# Fitting a minibinder around the end of a target helix

A site made of a short helix, neighbouring strands and loops poses a mixed chemical problem. Its nonpolar side chains offer surfaces to cover, while its acidic groups and exposed backbone need water or a polar partner. Here the site belongs to a lumazine-binding family protein from *Lysobacter*, possibly represented by a single domain, and the binder is a helical miniprotein of 66 residues. All structures and outcomes below are computed predictions, untested by experiment.

Target sequence: MLASALVLLLPWCGAAAQAQAAPSPEANKLVPTASAEDYAAVRKVLDRYIEAGRQGKSELMRTAFLPQATIHGLAPDGSLSGGPIRSLFDYIDSAPAAKQLQAQIVSIEIVGSVAQVRVESDHWNGARYSDLFQLLKVGGEWKILSKIYHTH

Starting binder: MSLSLEEQIQALLQRVLEVSKEASREFMFSGSRKAKEFRKAIRAFKNAPEGEKEKYAREILRILSQ

A model of the two together, with the target as the first chain:
């Protein structure tokens, strides 16, 4: 029963791989307009972030972020602070639950596979933040790649 | 006026919650030994049963006073 294994498919697959390198006119087609489902999905991603802060449990937000995600902002002295998203998770787990957190998703902008979200937060353990998030739709799921924050 | 033992413990727990808000922000990107000890202690405090929180609260204050 060896006749089906072989022979015919391997050379053909190898030859086809070379054709994909160049961009084509089809690759420049318009990205589909964002759907109501896309806006709802992006909102749910940010809701996980907000709820994790309110409960002080980073496990509620971990799947909202890509593993490669980062967080950055300025320290009070104006120097750059930030690093890999794990720093946010460690902060959430080592801070009191922000039970009085009031957060508003102020805007959601979606272009194809890219999104940008602004969140305004008050009473985050006594702090007020403005956050800008950038997201990608990867494998059909929206995930945060970057958070940049301002401390008021 | 004097506080009962229970009132003193509740005041301690409230003080730890308040100072931990600022310390958590201060240590967010720090890899220092103090920051690592603080994170470990505050996680233990958050996870401890109410009747056991006092010892972790005192440990947090000890770490922050270093």

The binder approaches the target helix spanning S87 to S94, and the loop containing A95 and P96, with two helices and a connecting loop. Each step makes substitutions in the working design, the best binder so far, and is compared with it.

## 1. S24G

S24G is predicted to weaken binding. In the binder's first helix, S24 rests against target Y91 and A95 and hydrogen-bonds to the backbone of S94. With glycine, no reliable complex emerges. Losing the side chain probably costs both packing and helix stability.

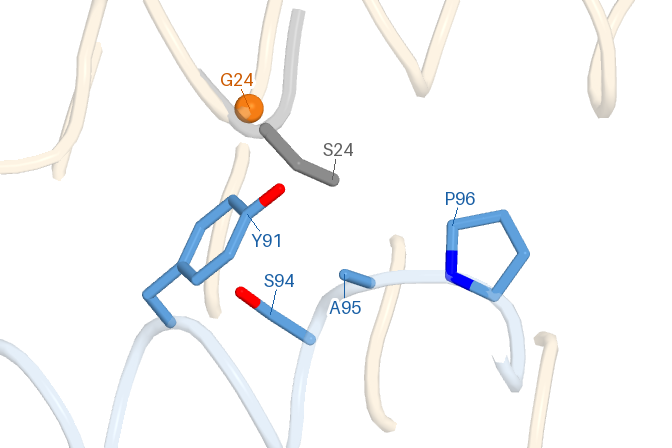
S24G near target Y91, S94 and A95, with the old side chain in gray, the new in orange and target residues in blue. Only one of the repeated predictions is pictured each time, with dashes for its possible hydrogen bonds; the text follows the consensus of the predictions, so the two can differ.

## 2. M28Q

With M28Q, predicted binding is greatly reduced. Binder M28, late in the first helix, lies against target L88 and Y91, while the variant cannot be placed with confidence. Glutamine has similar length, but its polar amide is probably a poor match for this nonpolar patch.

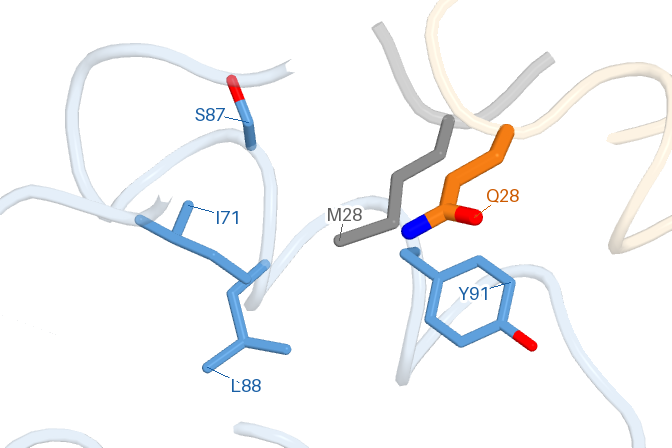
M28Q beside target L88 and Y91.

## 3. F29V

The F29V variant is expected to be a weaker binder. From the binder's loop, F29 reaches target I71, S81, G82, S87 and Y149. The variant's docking is uncertain, plausibly because valine is too short to span the surface that the ring covers.

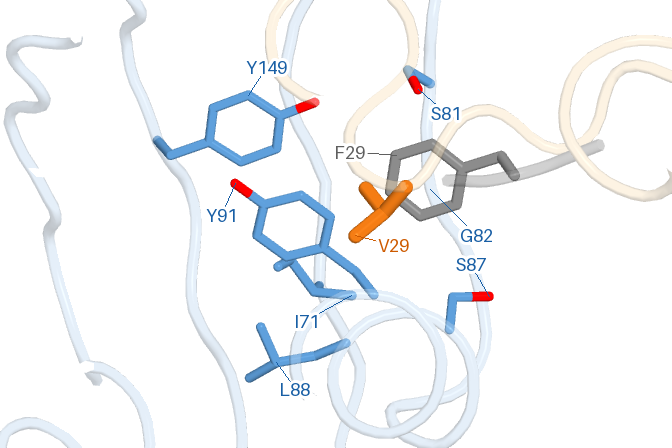
F29V among target I71, S81, G82, S87 and Y149.

## 4. L17I/K46L

L17I/K46L scores far below the working design. Binder L17, in the first helix, touches target P96. K46, in the second, hydrogen-bonds to the backbone of target G56, I92, D93 and A95, where the target helix ends. Leucine cannot make these bonds, which may explain why no dependable complex forms, but the paired substitutions prevent assigning blame.

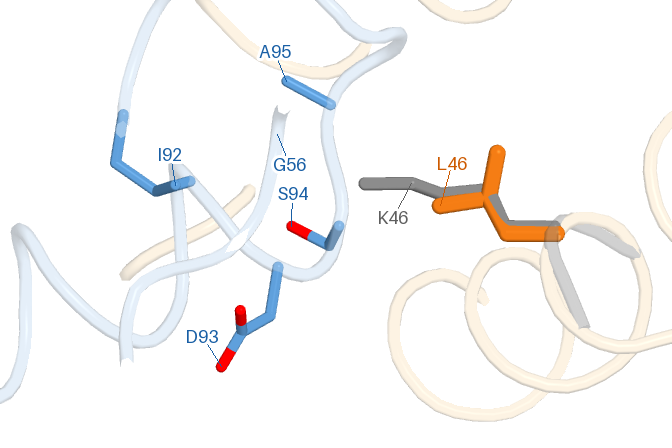
K46L near target G56, I92, D93 and A95, with the variant overlaid on the earlier design's position.

## 5. K21L

Predicted binding is improved by K21L. This first-helix position meets target P96 and N125 with either side chain, and leucine may offer proline a better nonpolar surface. Other contacts shift too: binder R39 moves from target S94 to D90, and binder S20 leaves P96. The cause is therefore uncertain. The working design takes L21.

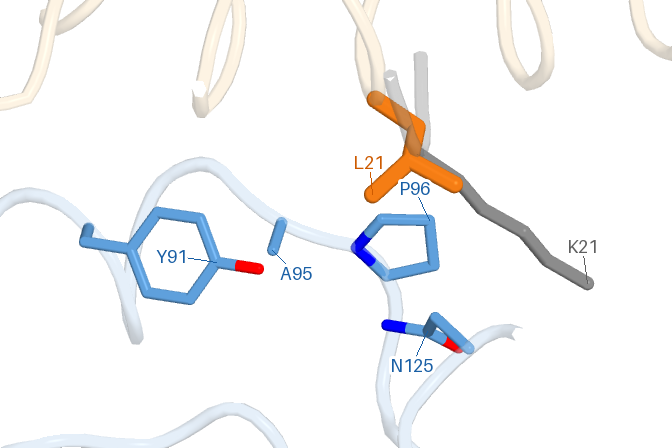
K21L beside target P96 and N125.

## 6. I42F

I42F is predicted to strengthen binding. In the binder's second helix, isoleucine touches only target S94, whereas phenylalanine extends to A95 and P96. Aromatic rings pack well against proline, and the wider coverage apparently outweighs the loss of binder R25's hydrogen bond to the target N125 backbone. F42 is carried forward.

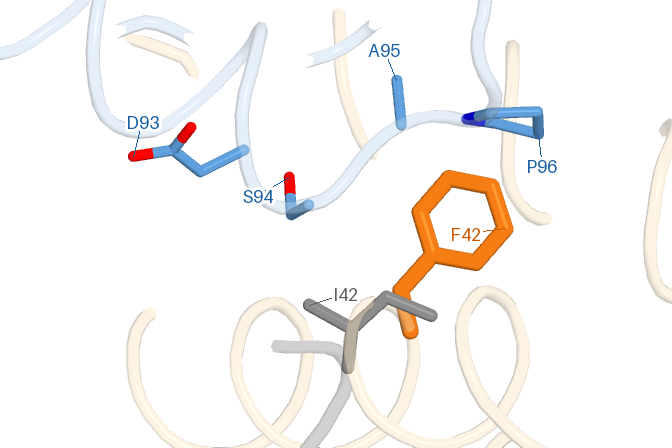
I42F near target S94, A95 and P96.

## 7. S24L

S24L is expected to give a much weaker binder. By now, binder S24 contacts only target Y91. Leucine leaves the binding arrangement unresolved, suggesting that the space beside this ring is too tight for a bulky group.

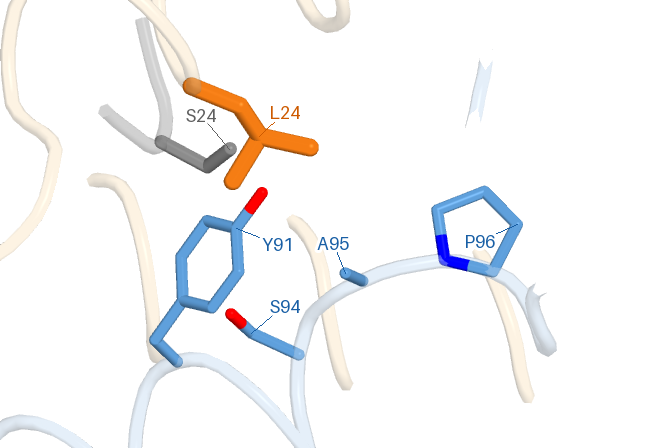
S24L near target Y91, S94 and A95.

## 8. R43E

R43E sharply reduces predicted binding. Binder R43, in the second helix, lies against target D93 and S94, and the glutamate variant has no trustworthy fit. Repulsion between the new carboxylate and D93 is a likely cause.

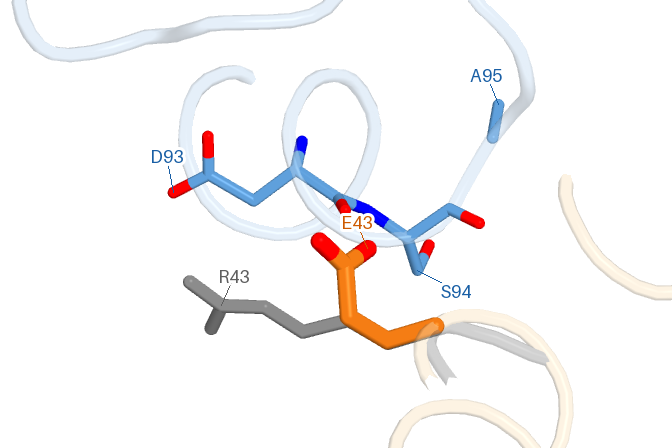
R43E beside target D93 and S94, with the variant superimposed on the earlier design's position.

## 9. S24A

S24A scores above the working design and is adopted. Alanine keeps the contact with target Y91 and adds A95, while binder R25 gains hydrogen bonds to the backbone of target W124 and N125. Together with the glycine and leucine results, this suggests room for only a small side chain, ideally one that favors a helix.

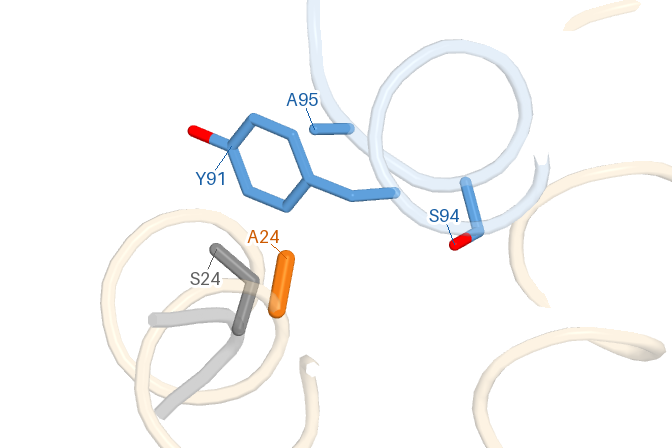
S24A beside target Y91 and A95.

## 10. M28I

Predicted binding falls steeply with M28I. Isoleucine still touches target Y91 but exchanges L88 for Y129, and binder R25 loses its hydrogen bonds to W124 and N125. Added contacts from binder F29 do not compensate. Nonpolar character alone thus seems insufficient, and methionine's flexible, unbranched shape probably matters too.

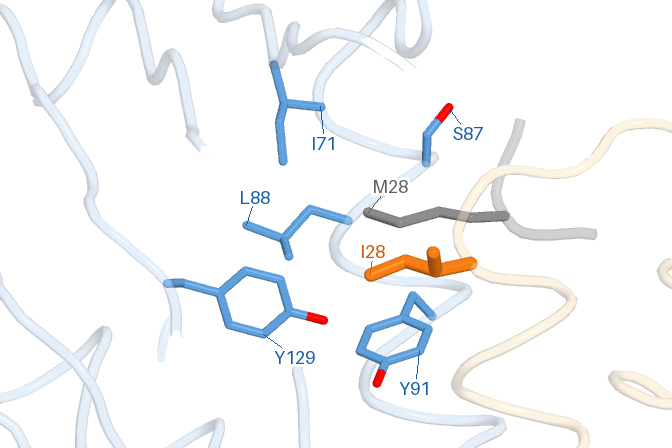
M28I among target L88, Y91 and Y129.

## 11. L21K/R43V

L21K/R43V is expected to be a stronger binder, and both substitutions enter the working design. The restored lysine still meets target P96 and N125, and valine retains arginine's contacts with target D93 and S94. Binder F29 regains target Y149, and binder K46 recovers its bond to the D93 backbone. Neither substitution can be credited alone, but position 43 evidently does not require a positive charge.

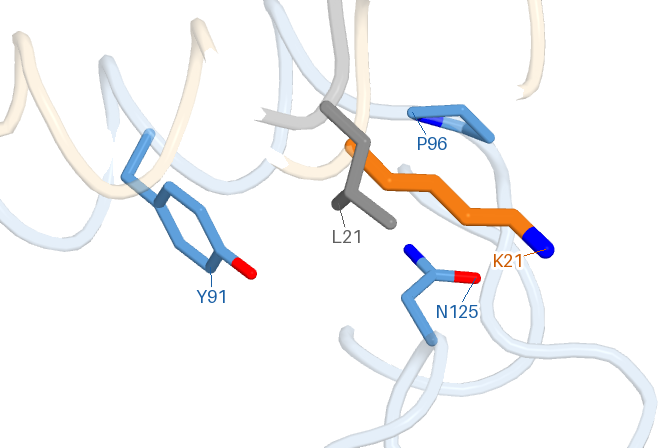
L21K beside target P96 and N125.

## 12. I9V

I9V leaves predicted binding essentially unchanged, so I9 stays. Neither residue at this early first-helix position makes lasting contact with the target, consistent with a small trim having little effect.

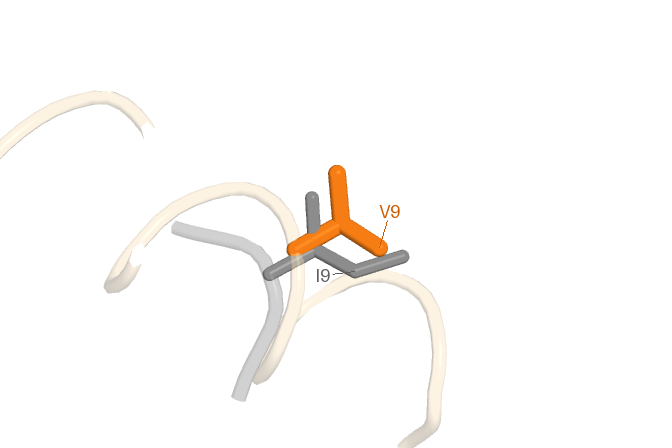
I9V, with no target residue near enough to show.

## 13. K46H

K46H is predicted to weaken binding severely. Binder K46 hydrogen-bonds to the backbone of target G56, I92, D93 and A95, whereas the histidine variant finds no convincing placement. Carbonyls at a helix's C-terminal end suit lysine's positively charged tip. Histidine, shorter and usually neutral, probably cannot fill that role.

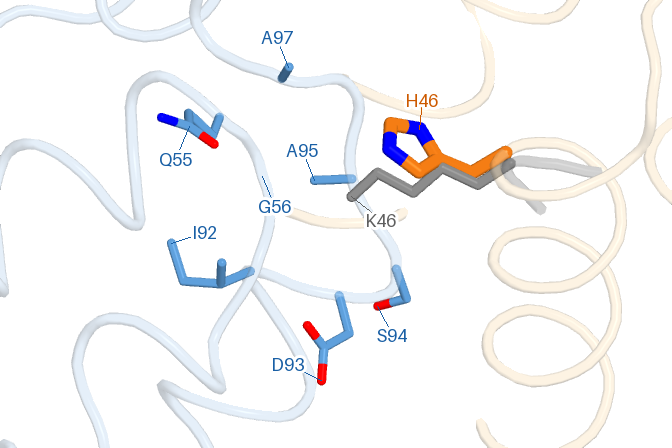
K46H near target G56, I92, D93 and A95, with the variant overlaid on the earlier design's position.

## 14. Q14E

Q14E scores about level with the working design, which keeps Q14. This first-helix position has no persistent target partner before or after, so the added charge probably has little to act on across the interface.

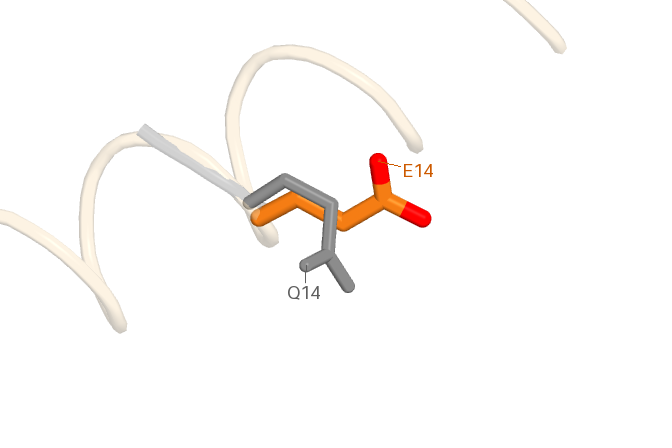
Q14E, with no target residue within drawing range.

## 15. S2G

With S2G, predicted binding is greatly reduced. Neither residue in the binder's N-terminal loop engages the target, yet the interface shifts: binder A24 and R25 lose target Y91, and binder M28 trades L88 for Y129 and Y149. The contacts do not explain how so remote a substitution causes this.

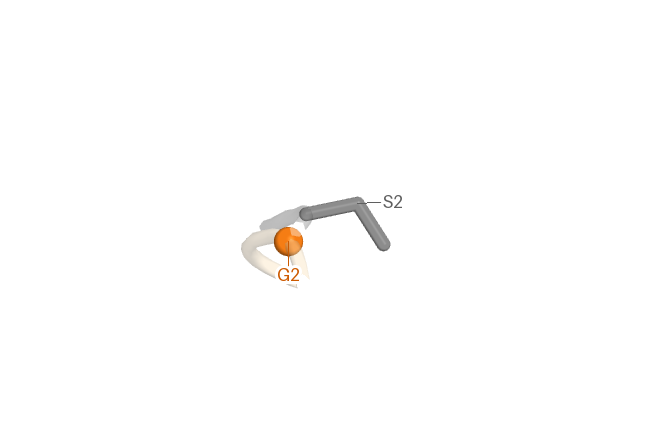
S2G, with the old binder overlaid on the new position and no target residue near enough to show.

## 16. F38Y

F38Y improves predicted binding and is kept. Phenylalanine in the binder's second helix only grazes target S94, while tyrosine sits against it and hydrogen-bonds to its backbone. The added hydroxyl probably turns a marginal contact into a useful one. Binder S20 and R39 also regain target P96 and D90, respectively.

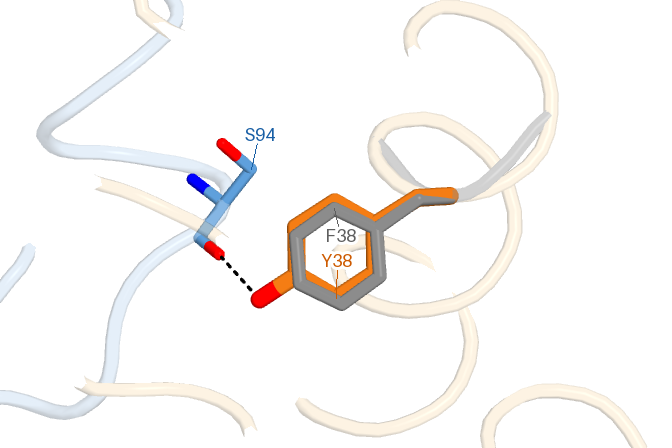
F38Y beside target S94.

## What the predictions favor at this site

The best design overall carries S24A/F38Y/I42F/R43V. It scores far above the starting binder, and its interface is modelled with confidence.

Final binder: MSLSLEEQIQALLQRVLEVSKEAAREFMFSGSRKAKEYRKAFVAFKNAPEGEKEKYAREILRILSQ

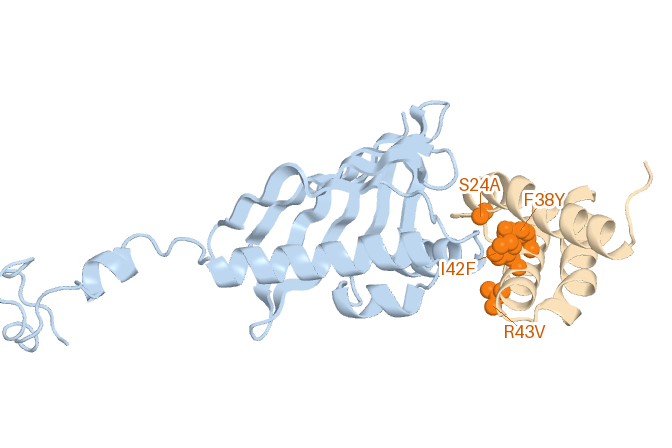
The final complex, with the target in pale blue, the binder in pale orange and side chains that differ from the start as orange spheres.

The predictions favor nonpolar side chains matched in shape to the target: flexible M28 against L88 and Y91, aromatic F29 across I71, G82 and Y149, and aromatic F42 over S94, A95 and P96. Binder position 24, close to Y91, does best with alanine.

The favored polar contacts go to the target's backbone. Binder K46 caps the end of the target helix, Y38 bonds to S94, and R25, never varied here, bonds to N125. Position 21 accommodates lysine or leucine, and position 43 arginine or valine.

The predictions argue against glycine or bulk at binder position 24, a polar or β-branched residue at 28, shrinking 29, replacing K46, and placing an acid at 43 beside target D93. Even positions away from the interface deserve checking, as S2G shows.